# A nanobody against MOB kinase activator 2: interface review

A glutamate on a helix of MOB kinase activator 2 sits in the middle of this site, where the starting nanobody's CDR2 loop hydrogen-bonds to it. The target protein is from jawed vertebrates (Gnathostomata). All structures and outcomes here are computed predictions, and binding has not been measured.

Target sequence: MSIRRSGSYTVQKKSKGKPNGKKPASEEKKLYLEPEYTRVRVTDVEFKQLVTLPQEIDLNEWLASNVTTFFNHINLQYSTISEFCTGETCQTMAACNTQYYWYDERGKKLKCTAPQYIDFVMSSVQKLVTDEDVFPTKYGREFPSSFESLIKKICRYLFHVLAHIYSAHFKEITALELHGHLNTLFIHFLLFVREFSLLDPKETSILDDLSEVLFSEENREAVGATGEAQNHVKER

Starting nanobody: QVQLVESGGGLVQAGGSLRLSCAASGFSIGFREFAWYRQAPGKEREWVAAIQWGGSRSKYADSVKGRFTISRDNAKNTVYLQMNSLKPEDTAVYYCYVYALGEYWGQGTQVTVSA

Backbone model:
Amino acid sequence: MSIRRSGSYTVQKKSKGKPNGKKPASEEKKLYLEPEYTRVRVTDVEFKQLVTLPQEIDLNEWLASNVTTFFNHINLQYSTISEFCTGETCQTMAACNTQYYWYDERGKKLKCTAPQYIDFVMSSVQKLVTDEDVFPTKYGREFPSSFESLIKKICRYLFHVLAHIYSAHFKEITALELHGHLNTLFIHFLLFVREFSLLDPKETSILDDLSEVLFSEENREAVGATGEAQNHVKER
Amino acid sequence: QVQLVESGGGLVQAGGSLRLSCAASGFSIGFREFAWYRQAPGKEREWVAAIQWGGSRSKYADSVKGRFTISRDNAKNTVYLQMNSLKPEDTAVYYCYVYALGEYWGQGTQVTVSA
Repeated sequence: MSIRRSGSYTVQKKSKGKPNGKKPASEEKKLYLEPEYTRVRVTDVEFKQLVTLPQEIDLNEWLASNVTTFFNHINLQYSTISEFCTGETCQTMAACNTQYYWYDERGKKLKCTAPQYIDFVMSSVQKLVTDEDVFPTKYGREFPSSFESLIKKICRYLFHVLAHIYSAHFKEITALELHGHLNTLFIHFLLFVREFSLLDPKETSILDDLSEVLFSEENREAVGATGEAQNHVKER
Repeated sequence: QVQLVESGGGLVQAGGSLRLSCAASGFSIGFREFAWYRQAPGKEREWVAAIQWGGSRSKYADSVKGRFTISRDNAKNTVYLQMNSLKPEDTAVYYCYVYALGEYWGQGTQVTVSA
């Protein structure tokens, strides 16, 4: 009987005896924490303006618009490295030492490879965001009464995808020089879910080490800036 | 080193007002959610108010709605709790709370409301 903790069951795979087997991810230095990568992001992004609910905008309209955009951008980021995310390299959906499970319409837990899990997420979210009864686009149409609960569920799955990309595919991201955009997308997403309480802080804790470093860089810029905002990606 | 220091507590007559401050050091509050909690003698610590990093949503316990206002000043790295129309039931030690690589609490500031 294995000992488990964290948001989903974690299956700790013990590599033993031979070979120069890879270290478990929790023992290796996390590539996405290296300074040459954490210092790279899109600069001149006013996150408070992007995230804060505008006075004239309905909350559900704001949530719908932003979450749809996050879905599209996260789906695009994953697509850049999806050929490296296979049932053989990613036999479970996991990030660091946390394993995630898909639950079907009846609540039955399914074990999935990462590409299967992510396909379920992307297909389900795509169906929802294009459904006029759930994400209405016409003036005067009402959102479902459970819309905010649905948004929280979508954000949870989108975080799982981001976490998997960082944990399992960051090397491929850097090879494509997309890590600055990924970092900016991650900061933006995390600040959004925090502002509207869409995810419990414990649900995102597996990337707290990353978010604290990225926030430290953003805070230094915000506090120390005196008109140096530039619309460029730069390494710092 | 994350540190929270509360101040502004004291003795006040019922109906009066106090403004509590929570000065943060060792990190910037700009992207953090903050909360105030309080603990009366012999009682469990209870949540009072919370403010999100962007300020779009503030939340209050029912017992303080309409009387207390939480706010933040990112330039001063400080969170505030304006307490109006104070009642003897508000007597407690007030604690500032933040989650940032773990949970952090201030040492507390005493508020005493006399009848």

Numbering runs sequentially along each chain and follows no antibody scheme. The central glutamate is target Glu195, flanked by Arg194 and Phe196. The binder's CDR1 lies against target Leu191, Arg194, Glu212 and Phe215, while CDR3 reaches Pro201, Asp208 and Glu212. Every substitution is in the binder, and each variant is made from and compared with the current lead, initially the starting nanobody.

## CDR1 and CDR2 around target Arg194 and Glu195

R32V+S56Y ranks far worse than the starting design. Binder Arg32 in CDR1 forms a salt bridge with target Glu212, despite lying near the like charge of target Arg194, and binder Ser56 in CDR2 hydrogen-bonds to Glu195. Valine cannot keep the charge pair, and tyrosine may be too long for the serine's place. The model finds no reliable pose for the variant, and the two effects cannot be separated.

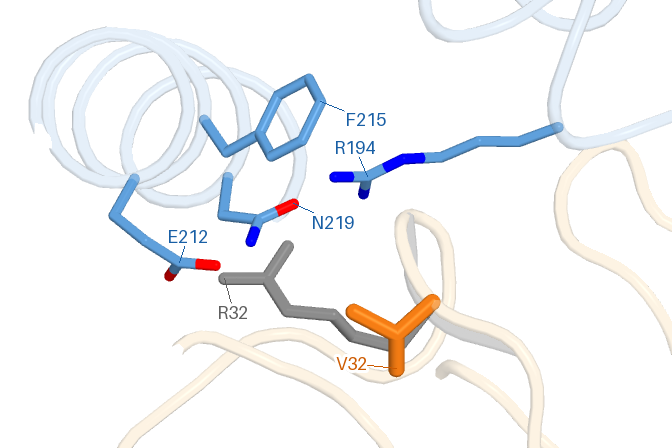
R32V laid onto the earlier pose near target Arg194, Glu212 and Phe215, with the old side chain gray, the new one orange and target residues blue. In every panel, a dashed line is a polar contact in that particular model; some don't hold up in repeat predictions, and the text doesn't count them.

G54A is predicted to be beneficial and becomes the current lead. This CDR2 position keeps its backbone hydrogen bond to target Glu195, and alanine now also rests against that glutamate. The methyl group probably adds a little buried surface, and it may also steady the loop.

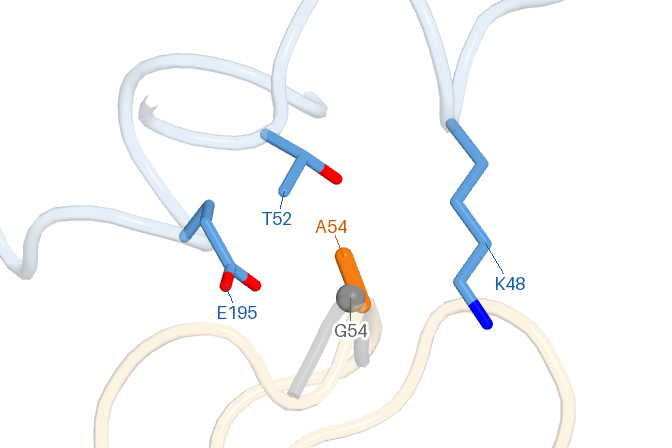
G54A beside target Lys48, Thr52 and Glu195.

F34W comes out far behind in the prediction. Binder Phe34 in CDR1 has no consistent contact with the target, so lost contacts do not explain why the variant cannot be placed reliably. The larger ring may disturb the nanobody's own packing beneath its loops.

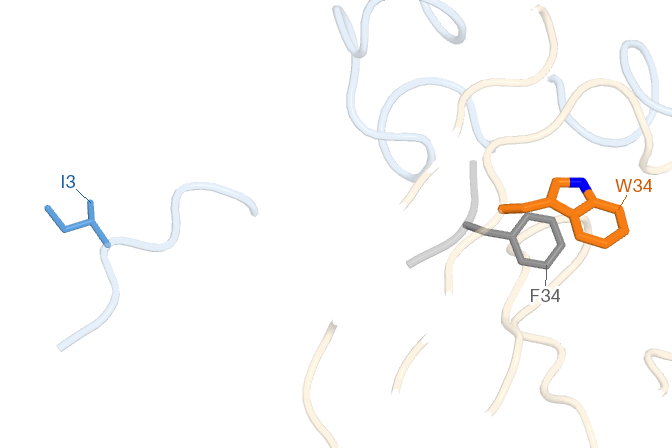
F34W with target Ile3.

F34Y+G55D+S56Y is much less likely to bind, by the model. In the current lead, binder Gly55 grazes target Glu195, while Ser56 lies against target Thr52 and hydrogen-bonds to Glu195 through both backbone and side chain. Aspartate would bring a negative charge next to the glutamate, and tyrosine would crowd the turn. These are plausible causes, but the variant has no dependable pose and the change at position 34 may contribute.

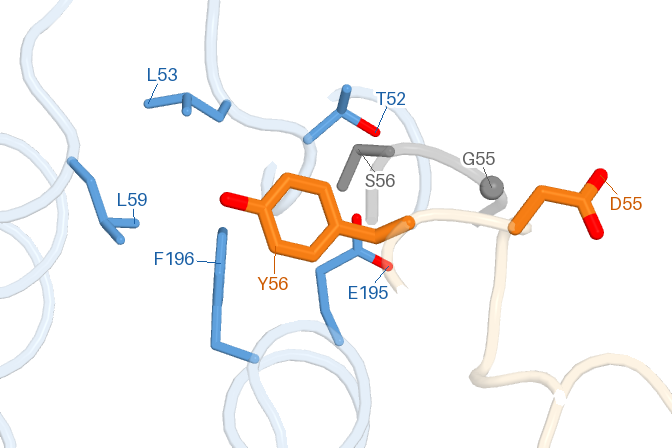
S56Y and G55D near target Thr52, Leu53, Glu195 and Phe196.

R32S+R57Q is predicted to weaken binding greatly. Serine cannot reproduce binder Arg32's salt bridge to target Glu212, and glutamine replaces the CDR2 arginine that lies against target Phe196. The complex becomes uncertain, and this variant alone cannot show which arginine matters more.

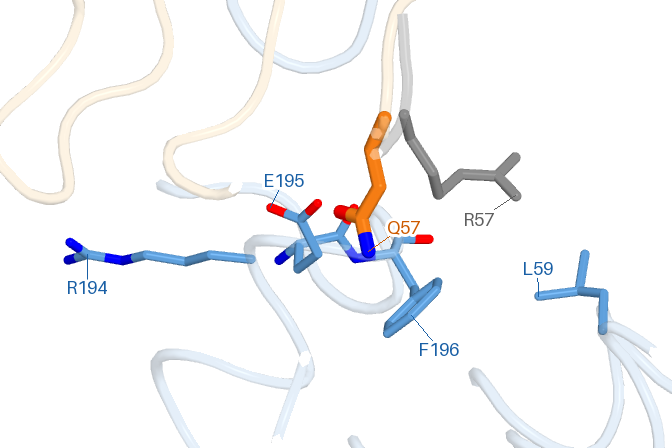
R57Q laid onto the earlier pose near target Arg194, Glu195 and Phe196.

Q52G ranks far better and joins G54A in the current lead. Binder Gln52 in CDR2 sits against target Glu195 and hydrogen-bonds to target Ser197, whereas glycine only brushes Arg194 and Glu195. The gain appears in CDR1, where binder Glu33 now contacts Arg194 and Ser197 and takes over the hydrogen bond to the serine. Removing the glutamine seems to make room for Glu33, so even a side chain with reasonable contacts can obstruct a better arrangement.

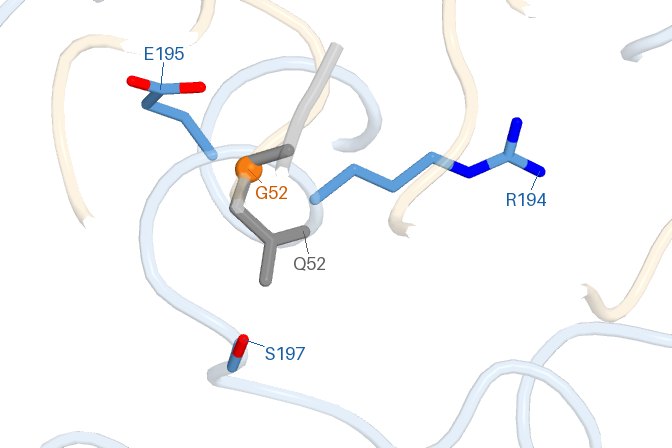
Q52G beside target Arg194, Glu195 and Ser197.

## The flanks, from target Glu212 to Glu148

F31Y+R32T+Y99Q is predicted to be strongly deleterious. In CDR1, Tyr31 keeps the phenylalanine's contacts with target Leu191, Arg194 and Phe215 and adds Glu218, but Thr32 loses the salt bridge to target Glu212. In CDR3, Tyr99 lies across target Pro201, Lys202 and Ser205, whereas glutamine scarcely reaches Pro201.

The pose also shifts. Binder Ala54 and Ser56 gain packing around target Glu195 and Leu53, while binder Glu33 loses its hold on Arg194 and Ser197. Extra CDR2 contact apparently cannot offset the losses in the other loops.

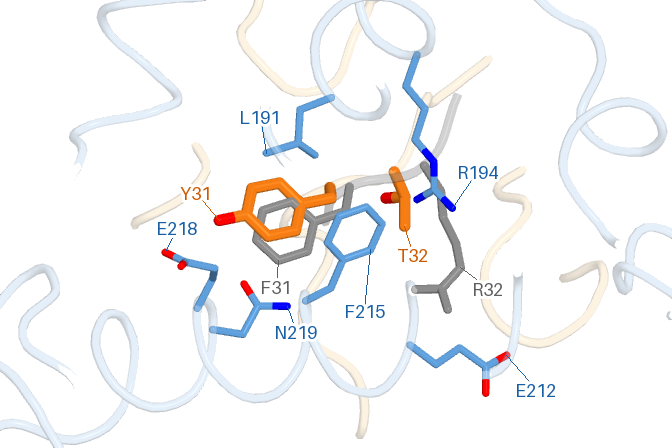
F31Y and R32T among target Leu191, Arg194, Glu212, Phe215 and Glu218.

R32Y alone ranks worse than the current lead. The tyrosine leans on target Arg194 and hydrogen-bonds to target Glu212, replacing the salt bridge with a neutral contact. Binder Glu33 loses its packing on target Arg194 and Ser197, and binder Trp53 loses a backbone hydrogen bond with Arg194. The cost may come from both the missing charge pair and this loosening nearby.

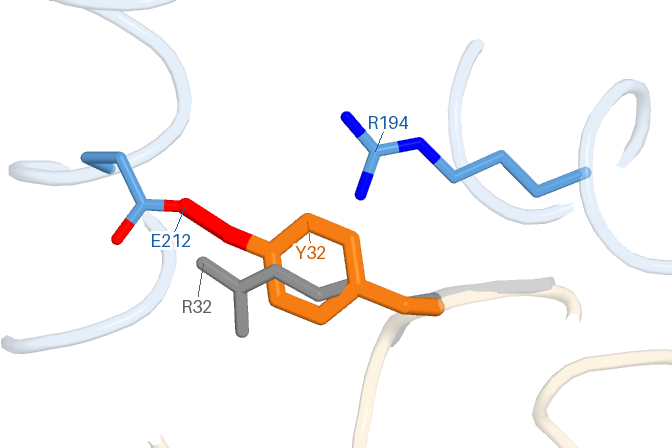
R32Y with target Arg194 and Glu212.

With S56M+K59W+Y99Q, the design falls far behind in the prediction. Methionine lacks the hydroxyl that binder Ser56 offers near target Glu195 and the Leu53 backbone. Tryptophan cannot keep binder Lys59's salt bridge to target Glu148, although it removes a like charge near target Lys152, and glutamine gives up the ring at position 99. With no trustworthy pose, the loss cannot be assigned to any one substitution.

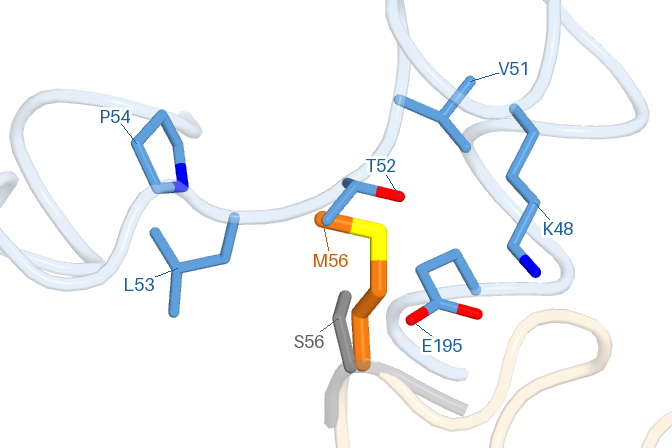
S56M laid onto the earlier pose near target Thr52, Leu53 and Glu195.

## The Lys202 edge and the hydrophobic patch

Y97L ranks far worse. Binder Tyr97 in CDR3 makes only glancing contact with target Lys202, which is too little to explain why the leucine variant has no settled pose. Like Phe34, this aromatic residue may matter mainly for supporting the binder's loops.

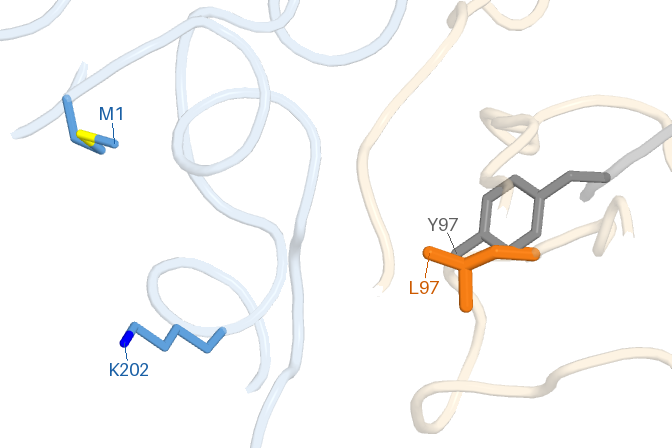
Y97L with target Met1 and Lys202.

W53F+E103Y makes binding much less likely, by the model. Binder Trp53 covers the patch formed by target Phe47, Lys48, Val51 and Leu191, and hydrogen-bonds to the Leu191 backbone. Phenylalanine is smaller and lacks the ring NH for that bond. In CDR3, tyrosine cannot keep binder Glu103's salt bridge with target Lys202. Either change could account for the poorly defined complex.

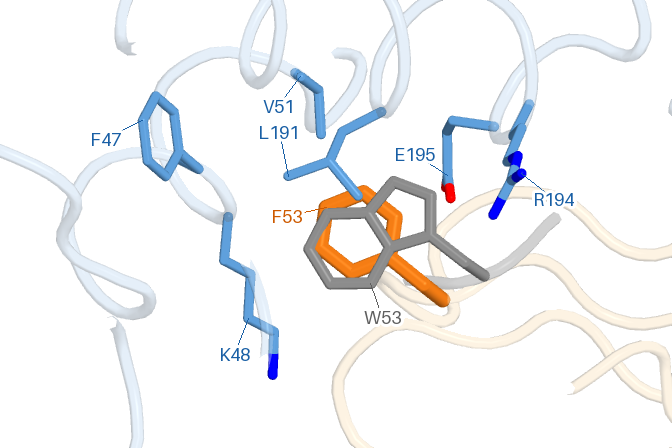
W53F among target Phe47, Lys48, Val51, Leu191, Arg194 and Glu195.

## The target helix from Pro201 to Glu212

R32S by itself is predicted to weaken binding sharply. Serine makes no lasting target contact, so the salt bridge to Glu212 disappears. Binder Ala54 gains contact with target Glu195, but the Glu33 packing and the Trp53 backbone bond to target Arg194 are lost, as with R32Y. Tyrosine's smaller penalty suggests that still reaching Glu212 and Arg194 partly compensates for the missing charge.

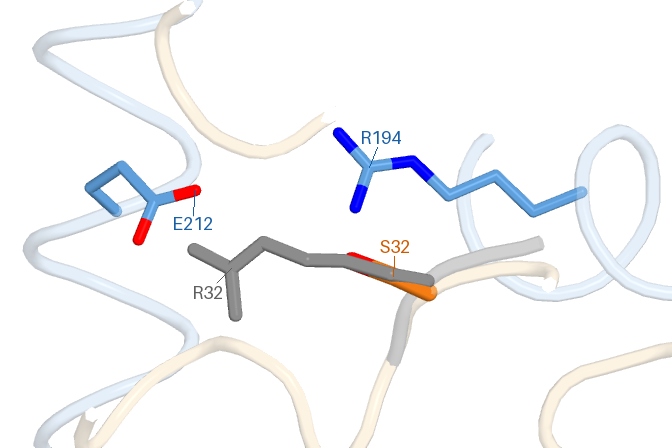
R32S with target Arg194 and Glu212.

Y99K is strongly deleterious in the prediction. Binder Tyr99 offers a broad, flat face to target Pro201, Lys202 and Ser205. Lysine would replace it with a flexible chain and put a positive charge near Lys202. Both features could be unfavorable, though the model gives no firm pose in which to check them.

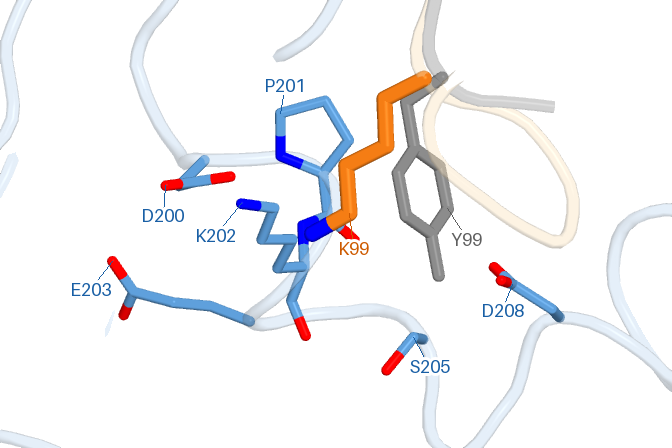
Y99K laid onto the earlier pose near target Pro201, Lys202, Ser205 and Asp208.

G52R+Y97F+Y99W ranks far below the current lead. Arginine puts bulk back at binder position 52, where removing it helps, and adds positive charge near target Arg194. The CDR3 substitutions keep aromatic rings near target Lys202, but remove a hydroxyl at 97 and enlarge the ring at 99. G52R is a reasonable suspect, although nothing isolates it and the binding mode is unresolved.

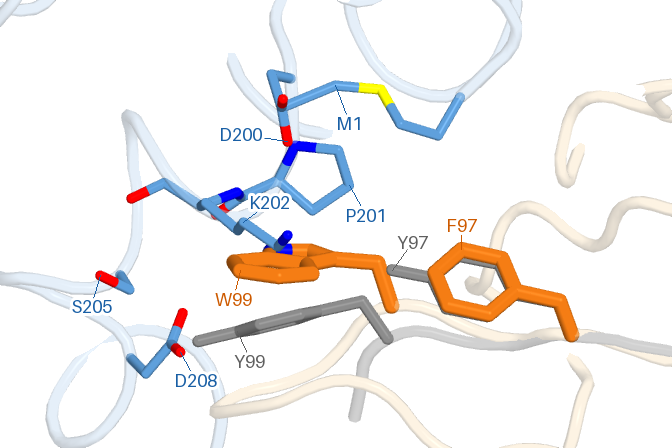
Y99W and Y97F laid onto the earlier pose near target Pro201, Lys202, Ser205 and Asp208.

## The CDR2 turn and the surrounding loops

W53V+R57S comes out ahead in the prediction, and both substitutions pass into the current lead. Binder Val53 gives up tryptophan's reach to target Phe47, Lys48 and Val51, along with its hydrogen bonds to the Leu191 and Arg194 backbones. It still touches Leu191, Arg194 and Glu195 and keeps its backbone bond to the glutamate.

Binder Ser57 retains the arginine's backbone bond to Glu195 and its contact with target Phe196, and now also rests against Glu195. Elsewhere, binder Gly30 gains a backbone hydrogen bond to target Lys48, and binder Ser56 meets target Leu53. Smaller side chains may let the loop settle more closely, but neither substitution can be credited alone.

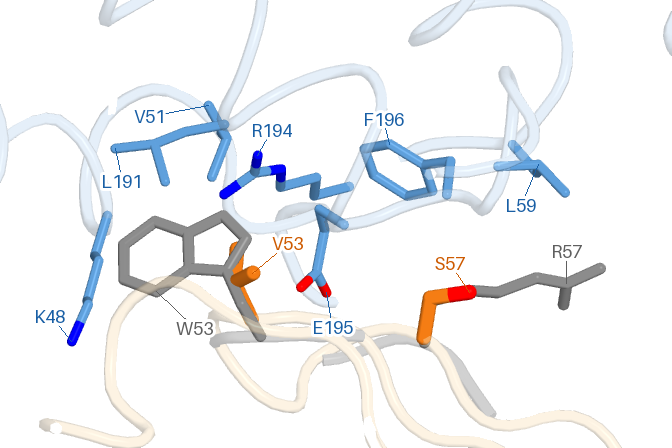
W53V and R57S near target Lys48, Val51, Leu191, Arg194, Glu195 and Phe196.

R32Y+A54Y+L101K is predicted to strengthen binding and becomes the current lead. Binder Tyr54 keeps the backbone bond to target Glu195 and covers Phe47, Lys48, Val51 and Leu191, the patch formerly occupied by Trp53. Binder Val53 leaves Leu191 but forms a backbone bond with target Arg194, and the bond from binder Gly30 to Lys48 is lost.

Binder Tyr32 only skims target Arg194 and Glu212. The salt bridge to Glu212 now comes from Lys101 in CDR3, which also keeps the leucine's contact with target Asp208. This transfer may explain why R32Y, deleterious alone, is tolerated here, although the three contributions are not separated.

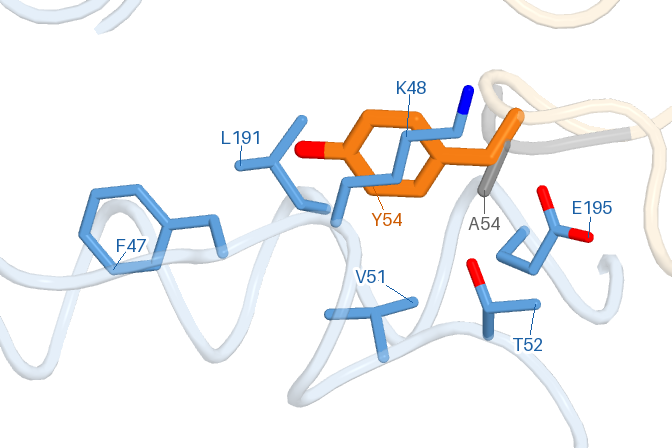
A54Y among target Phe47, Lys48, Val51, Leu191 and Glu195.

## The whole interface

The best design overall carries R32Y+Q52G+W53V+G54Y+R57S+L101K relative to the start. It ranks far better than the starting nanobody, and its interface is predicted with confidence.

Final nanobody: QVQLVESGGGLVQAGGSLRLSCAASGFSIGFYEFAWYRQAPGKEREWVAAIGVYGSSSKYADSVKGRFTISRDNAKNTVYLQMNSLKPEDTAVYYCYVYAKGEYWGQGTQVTVSA

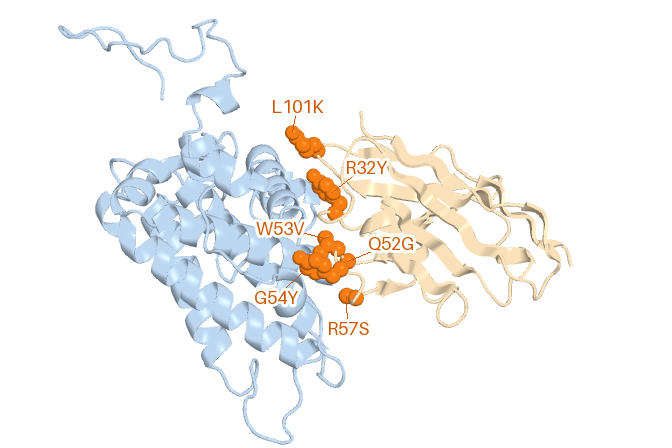
The final complex, with the target pale blue, the binder pale orange and side chains that differ from the start shown as orange spheres.

The predictions favor a compact CDR2 turn around target Glu195, with backbone hydrogen bonds from binder positions 53 to 57 and a serine hydroxyl at 56. Glycine is favored at binder position 52, apparently because it lets Glu33 reach target Arg194 and Ser197. An aromatic side chain suits the target patch of Phe47, Lys48, Val51 and Leu191, and the best arrangement supplies it from binder Tyr54 beside a smaller Val53. Binder Phe31 covers a second nonpolar surface, including target Ile187, Leu190, Leu191 and Phe215, while binder Tyr99 lies across target Pro201, Lys202 and Ser205.

Around that core, the predictions favor complementary charges. Every lead offers a positive side chain to target Glu212, from binder position 32 or 101. The final design also pairs binder Lys59 with target Glu148 and binder Glu103 with target Lys202, though neither pair is tested alone.

The model disfavors leaving Glu212 without a positive partner, replacing binder Tyr99 with lysine, and making the F34W or Y97L substitutions, even though those two positions hardly meet the target. Bulky residues at binder positions 52 and 56 and an acid at 55 are also best avoided, on the weaker evidence of combined substitutions.